# Fitting a minibinder to holo-[acyl-carrier-protein] synthase

A tryptophan lay among phenylalanines in a hydrophobic patch, with charged residues around it. This was our site on holo-[acyl-carrier-protein] synthase from Dependentiae bacterium.

The target: MIFGVGIDSVEIKRFSHWRQFSKKTLQRIFSSEEIDYCFITPTKSAERFAVRFAIREAFFKAYSSAFPGKIAPFLTICNQLVLKKTKYGIPYLLINWEQLIKNNNQITSNMRANVSCSHTKNIATAVVILQANLH

The starting binder, 63 residues long: MSKWFRLIELIFEYWEKYIKRNKGSKSSSEAEEKFDELLDEIMDEANSGISEEEVIARIKKII

Predicted starting complex, target first:
């Protein structure tokens, strides 16, 4: 059963200077692994940051839709997410559900999130779907 | 684009200028603790509406 859906789009150029920020500053939003990936290819840095930020906004929207009245701080949610890729390049979210459960006891152990993301030259877009199985 | 992006953009820009100016200063570690507290406060208040002017005023107090 789907409990929440979030979608977000961000302008890639707004991230063009984020590569110049210190890693410690960026770790308030992104994992170390994600930051390293964004840094590796300078010409793709802005789009990679933009995609990962859009995912966090989309997740926050999906989370807020699923649990009205149980809103966690945005940055608290950001720190529980890592965008990863399978060996075939397919994106998925690694989520610290245990930490999210501490902040919201409506979260069950069978919760999962699915992500899709894409970008044009100018815009990064992400969609997040929160799902759970009924017992 | 969300309200969080613009606020984070402002906070990070002011903060990064400060740490570059004060690289190696011992007083900057005290400012780092205050920065973490400030960032958490502002992100919490973003849901109830905080102006960019108020954000700028608060970060200037710690840098």
């Amino acid at each position: 059963m789907i409990f929440g859906v979030g979608i977000d789009s961000v302008e890639i150029k707004r991230f063009s200077h984020w590569r110049q920020f210190s890693k410690k500053t960026l770790q308030r939003i992104f994992s170390s692994e994600e930051i390293d990936y964004c840094f590796i290819t300078p010409t793709k840095s802005a789009e990679r940051f933009a995609v990962r930020f859009a995912i966090r906004e989309a997740f926050f929207k999906a989370y807020s839709s699923a649990f009205p009245g149980k809103i966690a701080p945005f940055l608290t949610i950001c720190n529980q997410l890592v965008l990863k890729k399978t060996k075939y390049g397919i994106p998925y979210l690694l989520i610290n559900w245990e930490q999210l459960i501490k902040n919201n006891n409506q979260i069950t152990s069978n919760m999962r999130a699915n992500v899709s993301c894409s970008h044009t030259k100018n815009i990064a877009t992400a969609v997040v779907i929160l799902q759970a199985n009924l017992h | 684009m969300s309200k969080w992006f613009r606020l984070i953009e402002l906070i990070f820009e002011y903060w990064e200028k400060y740490i570059k100016r004060n690289k190696g200063s011992k007083s900057s570690s005290e400012a780092e603790e205050k920065f973490d507290e400030l960032l958490d406060e502002i992100m919490d208040e973003a849901n109830s509406g905080i102006s960019e002017e108020e954000v700028i005023a608060r970060i200037k107090k710690i840098i």

Nobody measured binding; every structure and outcome here was computed. Each trial began from the parent, meaning the best design up to that point.

## L to S at position 39

The binder's L39, in its second helix, rested against target R28 and L75. Predicted affinity diminished versus the parent. Serine only grazed L75, suggesting that this spot needed a larger, nonpolar side chain.

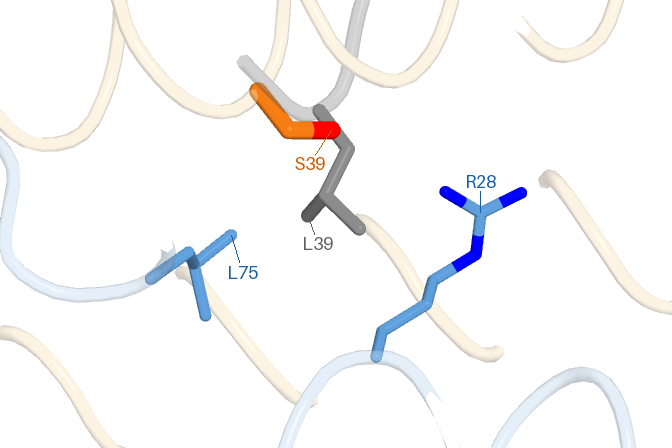
L to S at position 39, with the old side chain gray, the new one orange, and target R28 and L75 blue. Here and below, any dashes link polar atoms that lie close in one sampled model; only those that persist from model to model count as bonds in the text.

## E to N at position 16, N to G at position 47

The binder's E16, in the first helix, touched target F21 and hydrogen-bonded to S22 and T25. Binder N47 brushed target F60. For this variant, modelled affinity stayed about level, and the parent was kept. Asparagine still reached F21, T25 and the S22 backbone, which apparently sufficed. Glycine made no lasting contact.

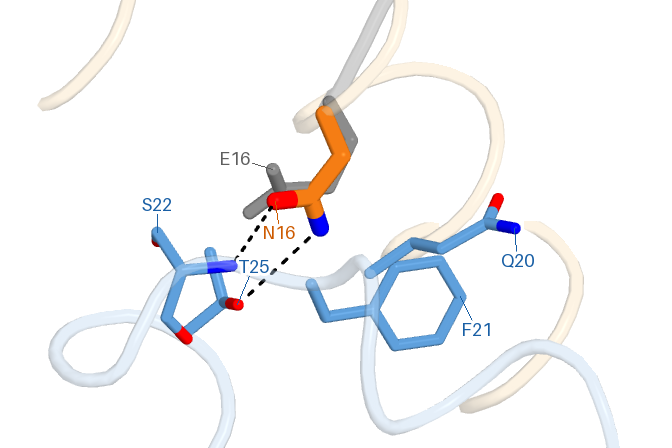
E to N at position 16, near target F21, S22 and T25.

## F to Y at position 12

The binder's F12 nestled against target F21, T25 and I29. The new complex was predicted to be looser than the parent's. Tyrosine kept those neighbours, added target W18 and hydrogen-bonded to the T25 backbone. Perhaps burying its hydroxyl cost more than that bond repaid.

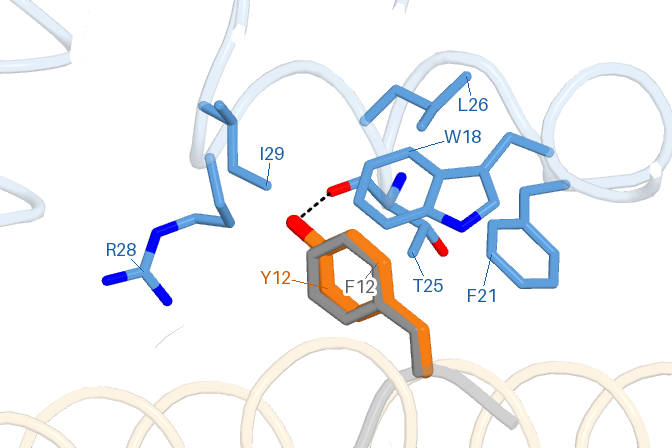
F to Y at position 12, among target W18, F21, T25 and I29.

## R to E at position 6

The binder's R6 sat near another positive charge, target R14. Carrying glutamate, the binder roughly matched the parent in predicted binding and did not replace it. A salt bridge formed with R14, but water may have screened the charges enough to make it matter little.

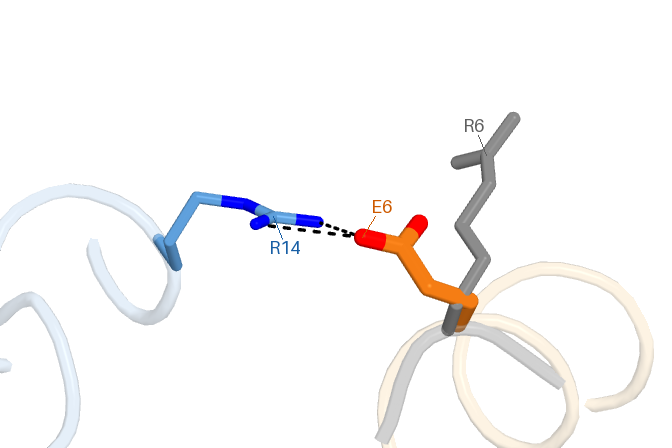
R to E at position 6, beside target R14.

## D to Q at position 36, N to W at position 47

In the second helix, binder D36 formed a salt bridge with target R28, while binder N47 skimmed target F60. The predicted outcome was a loss of affinity. Glutamine touched and hydrogen-bonded to R28, and tryptophan lay against target F60 and I71. The missing charge was a plausible cause, though either substitution could have contributed.

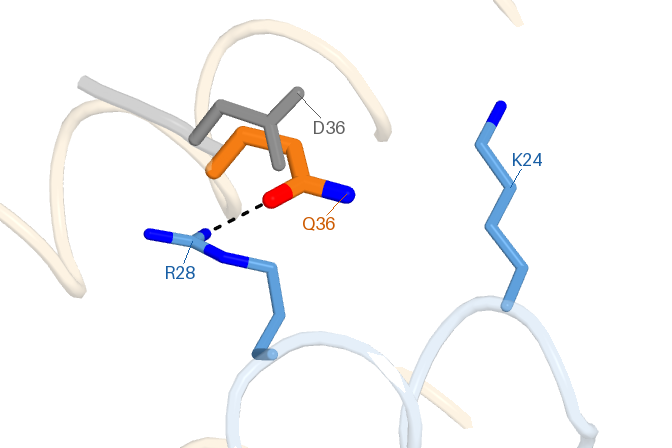
D to Q at position 36, near target K24 and R28.

## D to S at position 36

This time binder D36, the partner of target R28, changed alone. The computed result was weaker engagement of the target. Serine still hydrogen-bonded to R28, so neutral hydrogen bonds seemed a poor replacement for a charge pair.

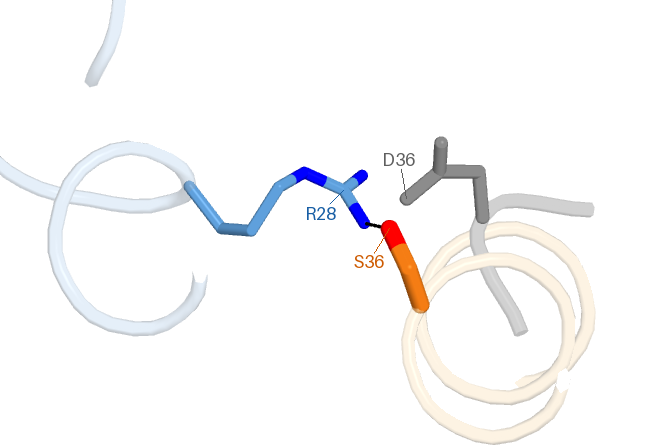
D to S at position 36, beside target R28.

## F to H at position 5, F to Y at position 12

Binder F5 touched target R14, F15, W18 and F53, and binder F12 touched target F21, T25 and I29. Predicted affinity diminished sharply. The binder could not be placed reliably, leaving no contacts to interpret. Making both rings more polar probably suited this hydrophobic patch badly.

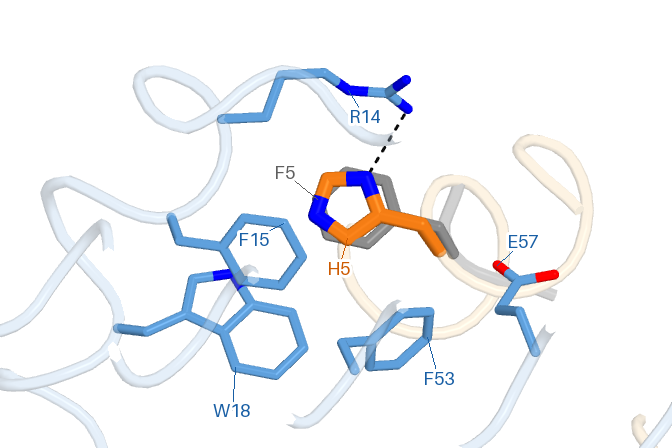
F to H at position 5, with target R14, F15, W18 and F53.

## I to F at position 8

The binder's I8 sat among target W18, I29, F53 and F74. For this variant, expected affinity stayed about level, and the parent remained. The ring traded W18 for target L75, suggesting room for more than one hydrophobic shape.

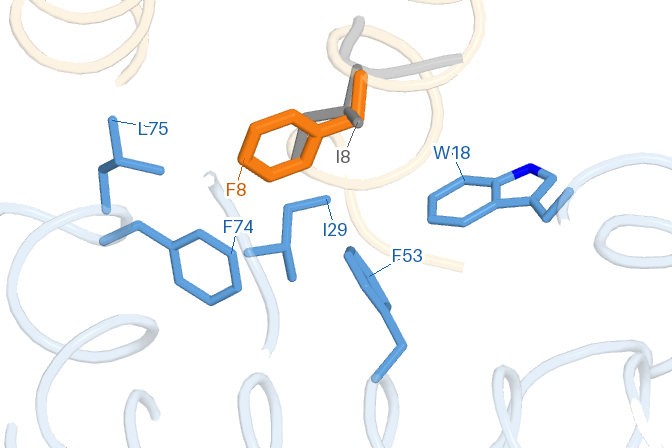
I to F at position 8, among target W18, I29, F53, F74 and L75.

## M to Y at position 1, D to E at position 36

At the binder's tip, M1 leaned on target V10 and R14, while binder D36 paired with target R28. The modelled complex was likely looser than the parent's. Tyrosine exchanged methionine's packing for a hydrogen bond to R14, and glutamate kept the salt bridge. Either the lost packing or the longer acid could have been responsible.

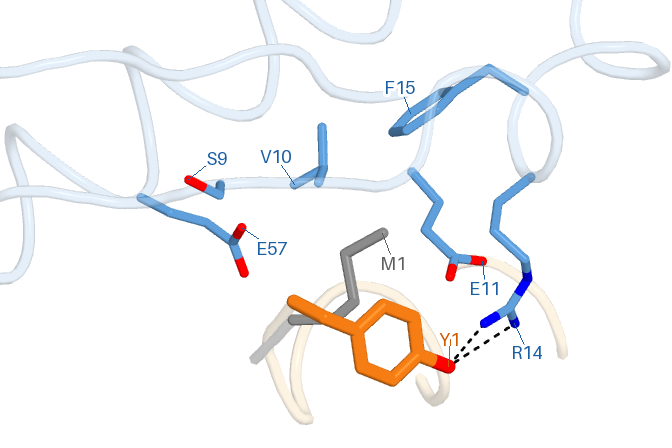
M to Y at position 1, near target V10 and R14.

## E to G at position 16

The binder's E16 lay against target F21 and hydrogen-bonded to S22 and T25. Carrying glycine, the binder underperformed the parent in predicted binding. Those hydrogen bonds vanished, as did the bridge from binder E32 to target K24. Asparagine had preserved some of the bonds, so their loss probably mattered, perhaps alongside glycine's tendency to loosen helices.

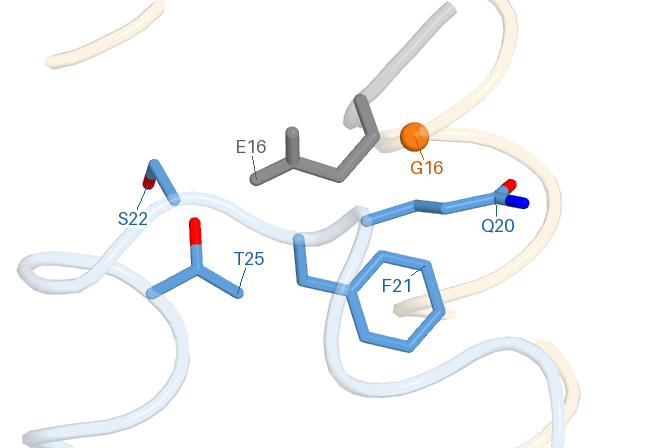
E to G at position 16, near target F21, S22 and T25.

## E to G at position 9

In the first helix, binder E9 formed a salt bridge with target R14. The prediction was essentially no change in affinity, and the parent stayed. Glycine only brushed target W18 and F21, while other contacts rearranged. The bridge appeared dispensable.

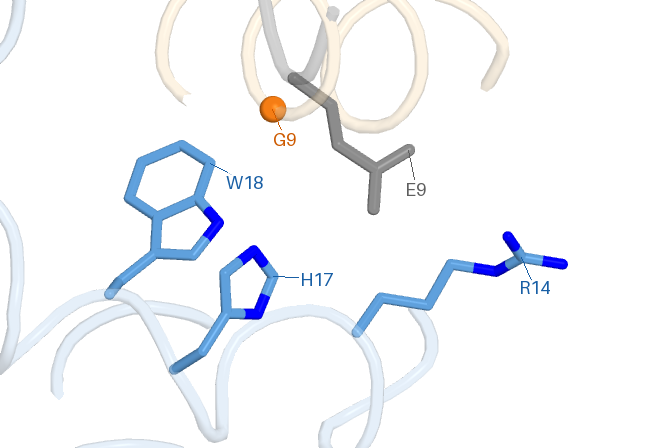
E to G at position 9, near target R14, H17 and W18.

## E to I at position 9

The same binder glutamate, paired with target R14, now became a branched hydrocarbon. The modelled outcome for binding was a loss. Isoleucine pressed against target R14 and W18, and binder E16 lost a hydrogen bond to target S22. Since glycine had been tolerated, awkward bulk seemed a likelier cause than the missing charge.

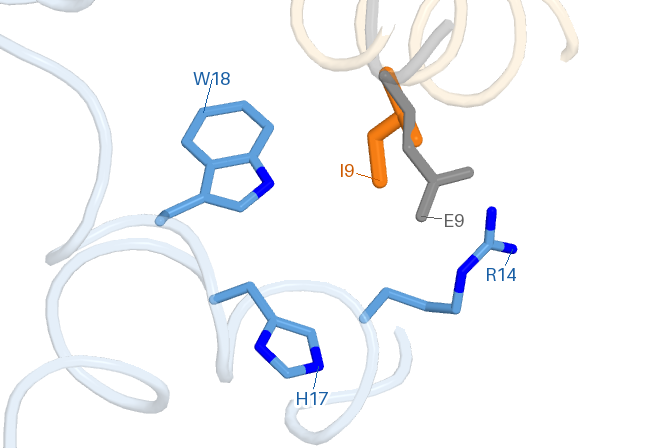
E to I at position 9, near target R14, H17 and W18.

## F to L at position 5, E to T at position 9

Binder F5 contacted target R14, F15, W18 and F53, and binder E9 bridged to that same arginine. Predicted affinity improved, and this design became the parent. Leucine kept all four neighbours and added target V10, while threonine only grazed target H17 and W18. Binder F12 also reached target R28. Leucine may have fitted better, with threonine small enough to avoid crowding, but neither was tried alone.

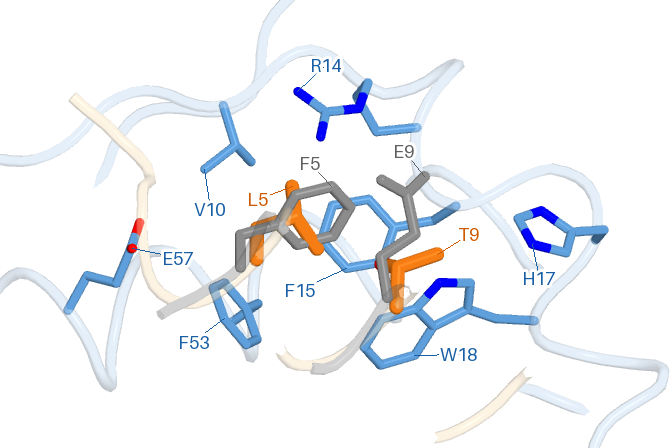
F to L at position 5 and E to T at position 9, with target V10, R14, F15, H17, W18 and F53.

## F to M at position 35

In the new parent, binder F35 lay against target R28. For the methionine variant, computed affinity fell. Methionine found no stable target contact, possibly because a flexible chain could not support the arginine as a flat ring had.

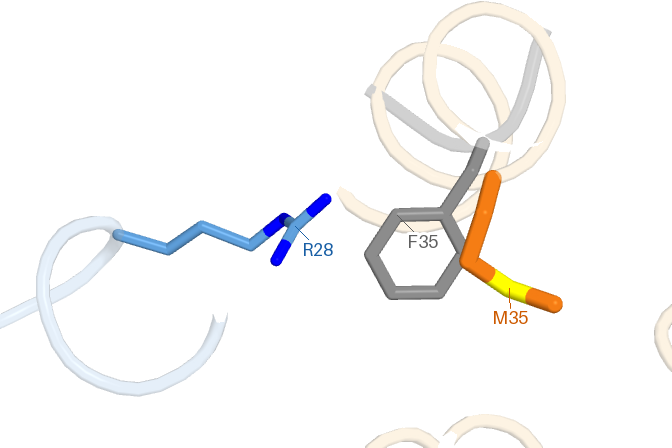
F to M at position 35, beside target R28.

## W to R at position 4

Early in the first helix, binder W4 touched target F53, E57, F60 and F74. The complex was predicted to be tighter, and this design became the parent. Arginine formed a salt bridge with E57 while still lying against F60 and F74. Its hydrocarbon stem probably suited the rings, while its charged tip answered an acid that tryptophan had merely touched.

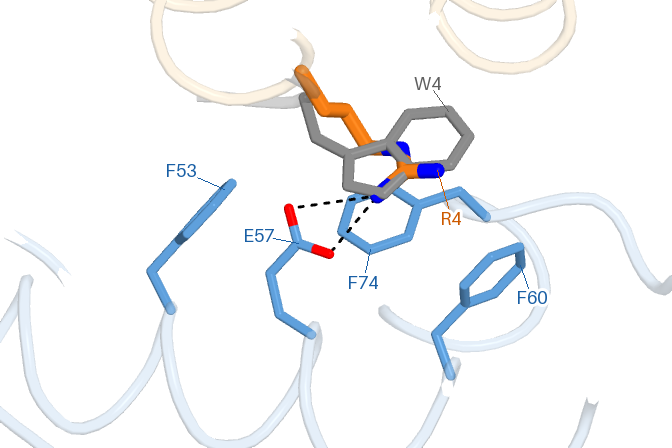
W to R at position 4, among target F53, E57, F60 and F74.

## L to F at position 39

The binder's L39 still rested on target R28 and L75. Carrying phenylalanine, the binder about matched the parent in modelled binding, and the substitution was not kept. The ring held both contacts and added target I29. Leucine apparently already supplied the nonpolar bulk that serine had lacked.

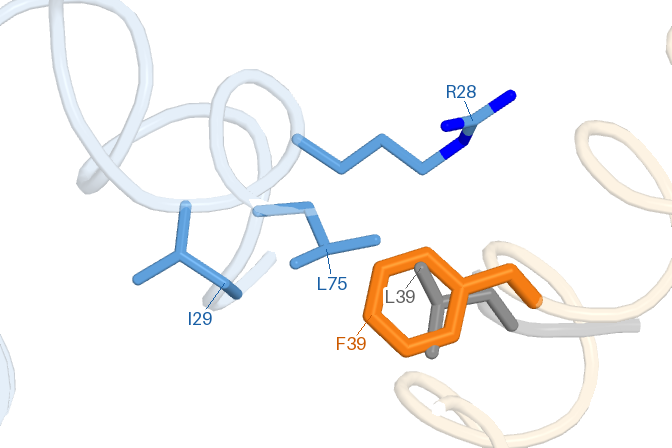
L to F at position 39, near target R28, I29 and L75.

## What this target wanted from a binder

The best design carried W to R at position 4, F to L at position 5 and E to T at position 9. It was predicted to bind far better than the start, with a confidently modelled interface.

Its sequence: MSKRLRLITLIFEYWEKYIKRNKGSKSSSEAEEKFDELLDEIMDEANSGISEEEVIARIKKII

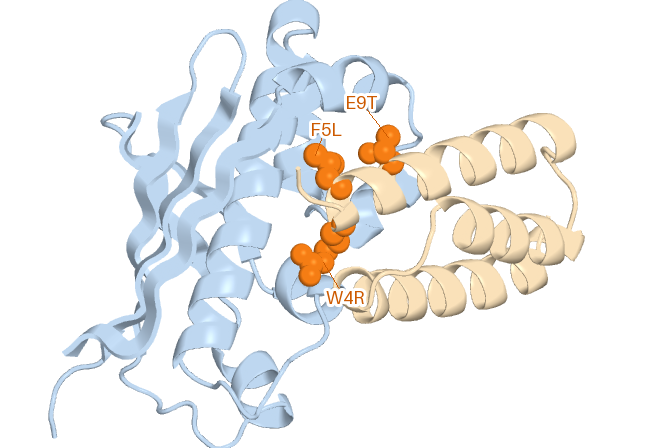
The whole final complex, with the target pale blue, the binder pale orange and the substituted side chains as orange spheres.

So what did the predictions favor? On the binder's first helix, they favored nonpolar side chains facing the patch around target W18, I29 and F53: leucine at 5, tried together with threonine at 9, isoleucine or phenylalanine at 8, and phenylalanine at 12. Polar partners flanked these, with arginine at 4 for target E57 and a hydrogen-bonding side chain at 16 for target S22 and T25.

On the second helix, they favored surrounding target R28 with a ring at 35, aspartate at 36 and a sizeable hydrophobic residue at 39, which also covered target L75.

The binder substitutions to avoid were more polar rings in the hydrophobic patch, isoleucine at 9, glycine at 16, methionine at 35 and serine at 36 or 39. Salt bridges had to be judged individually: those to target E57 and R28 appeared valuable, while adding or removing one at target R14 could leave predicted affinity about the same.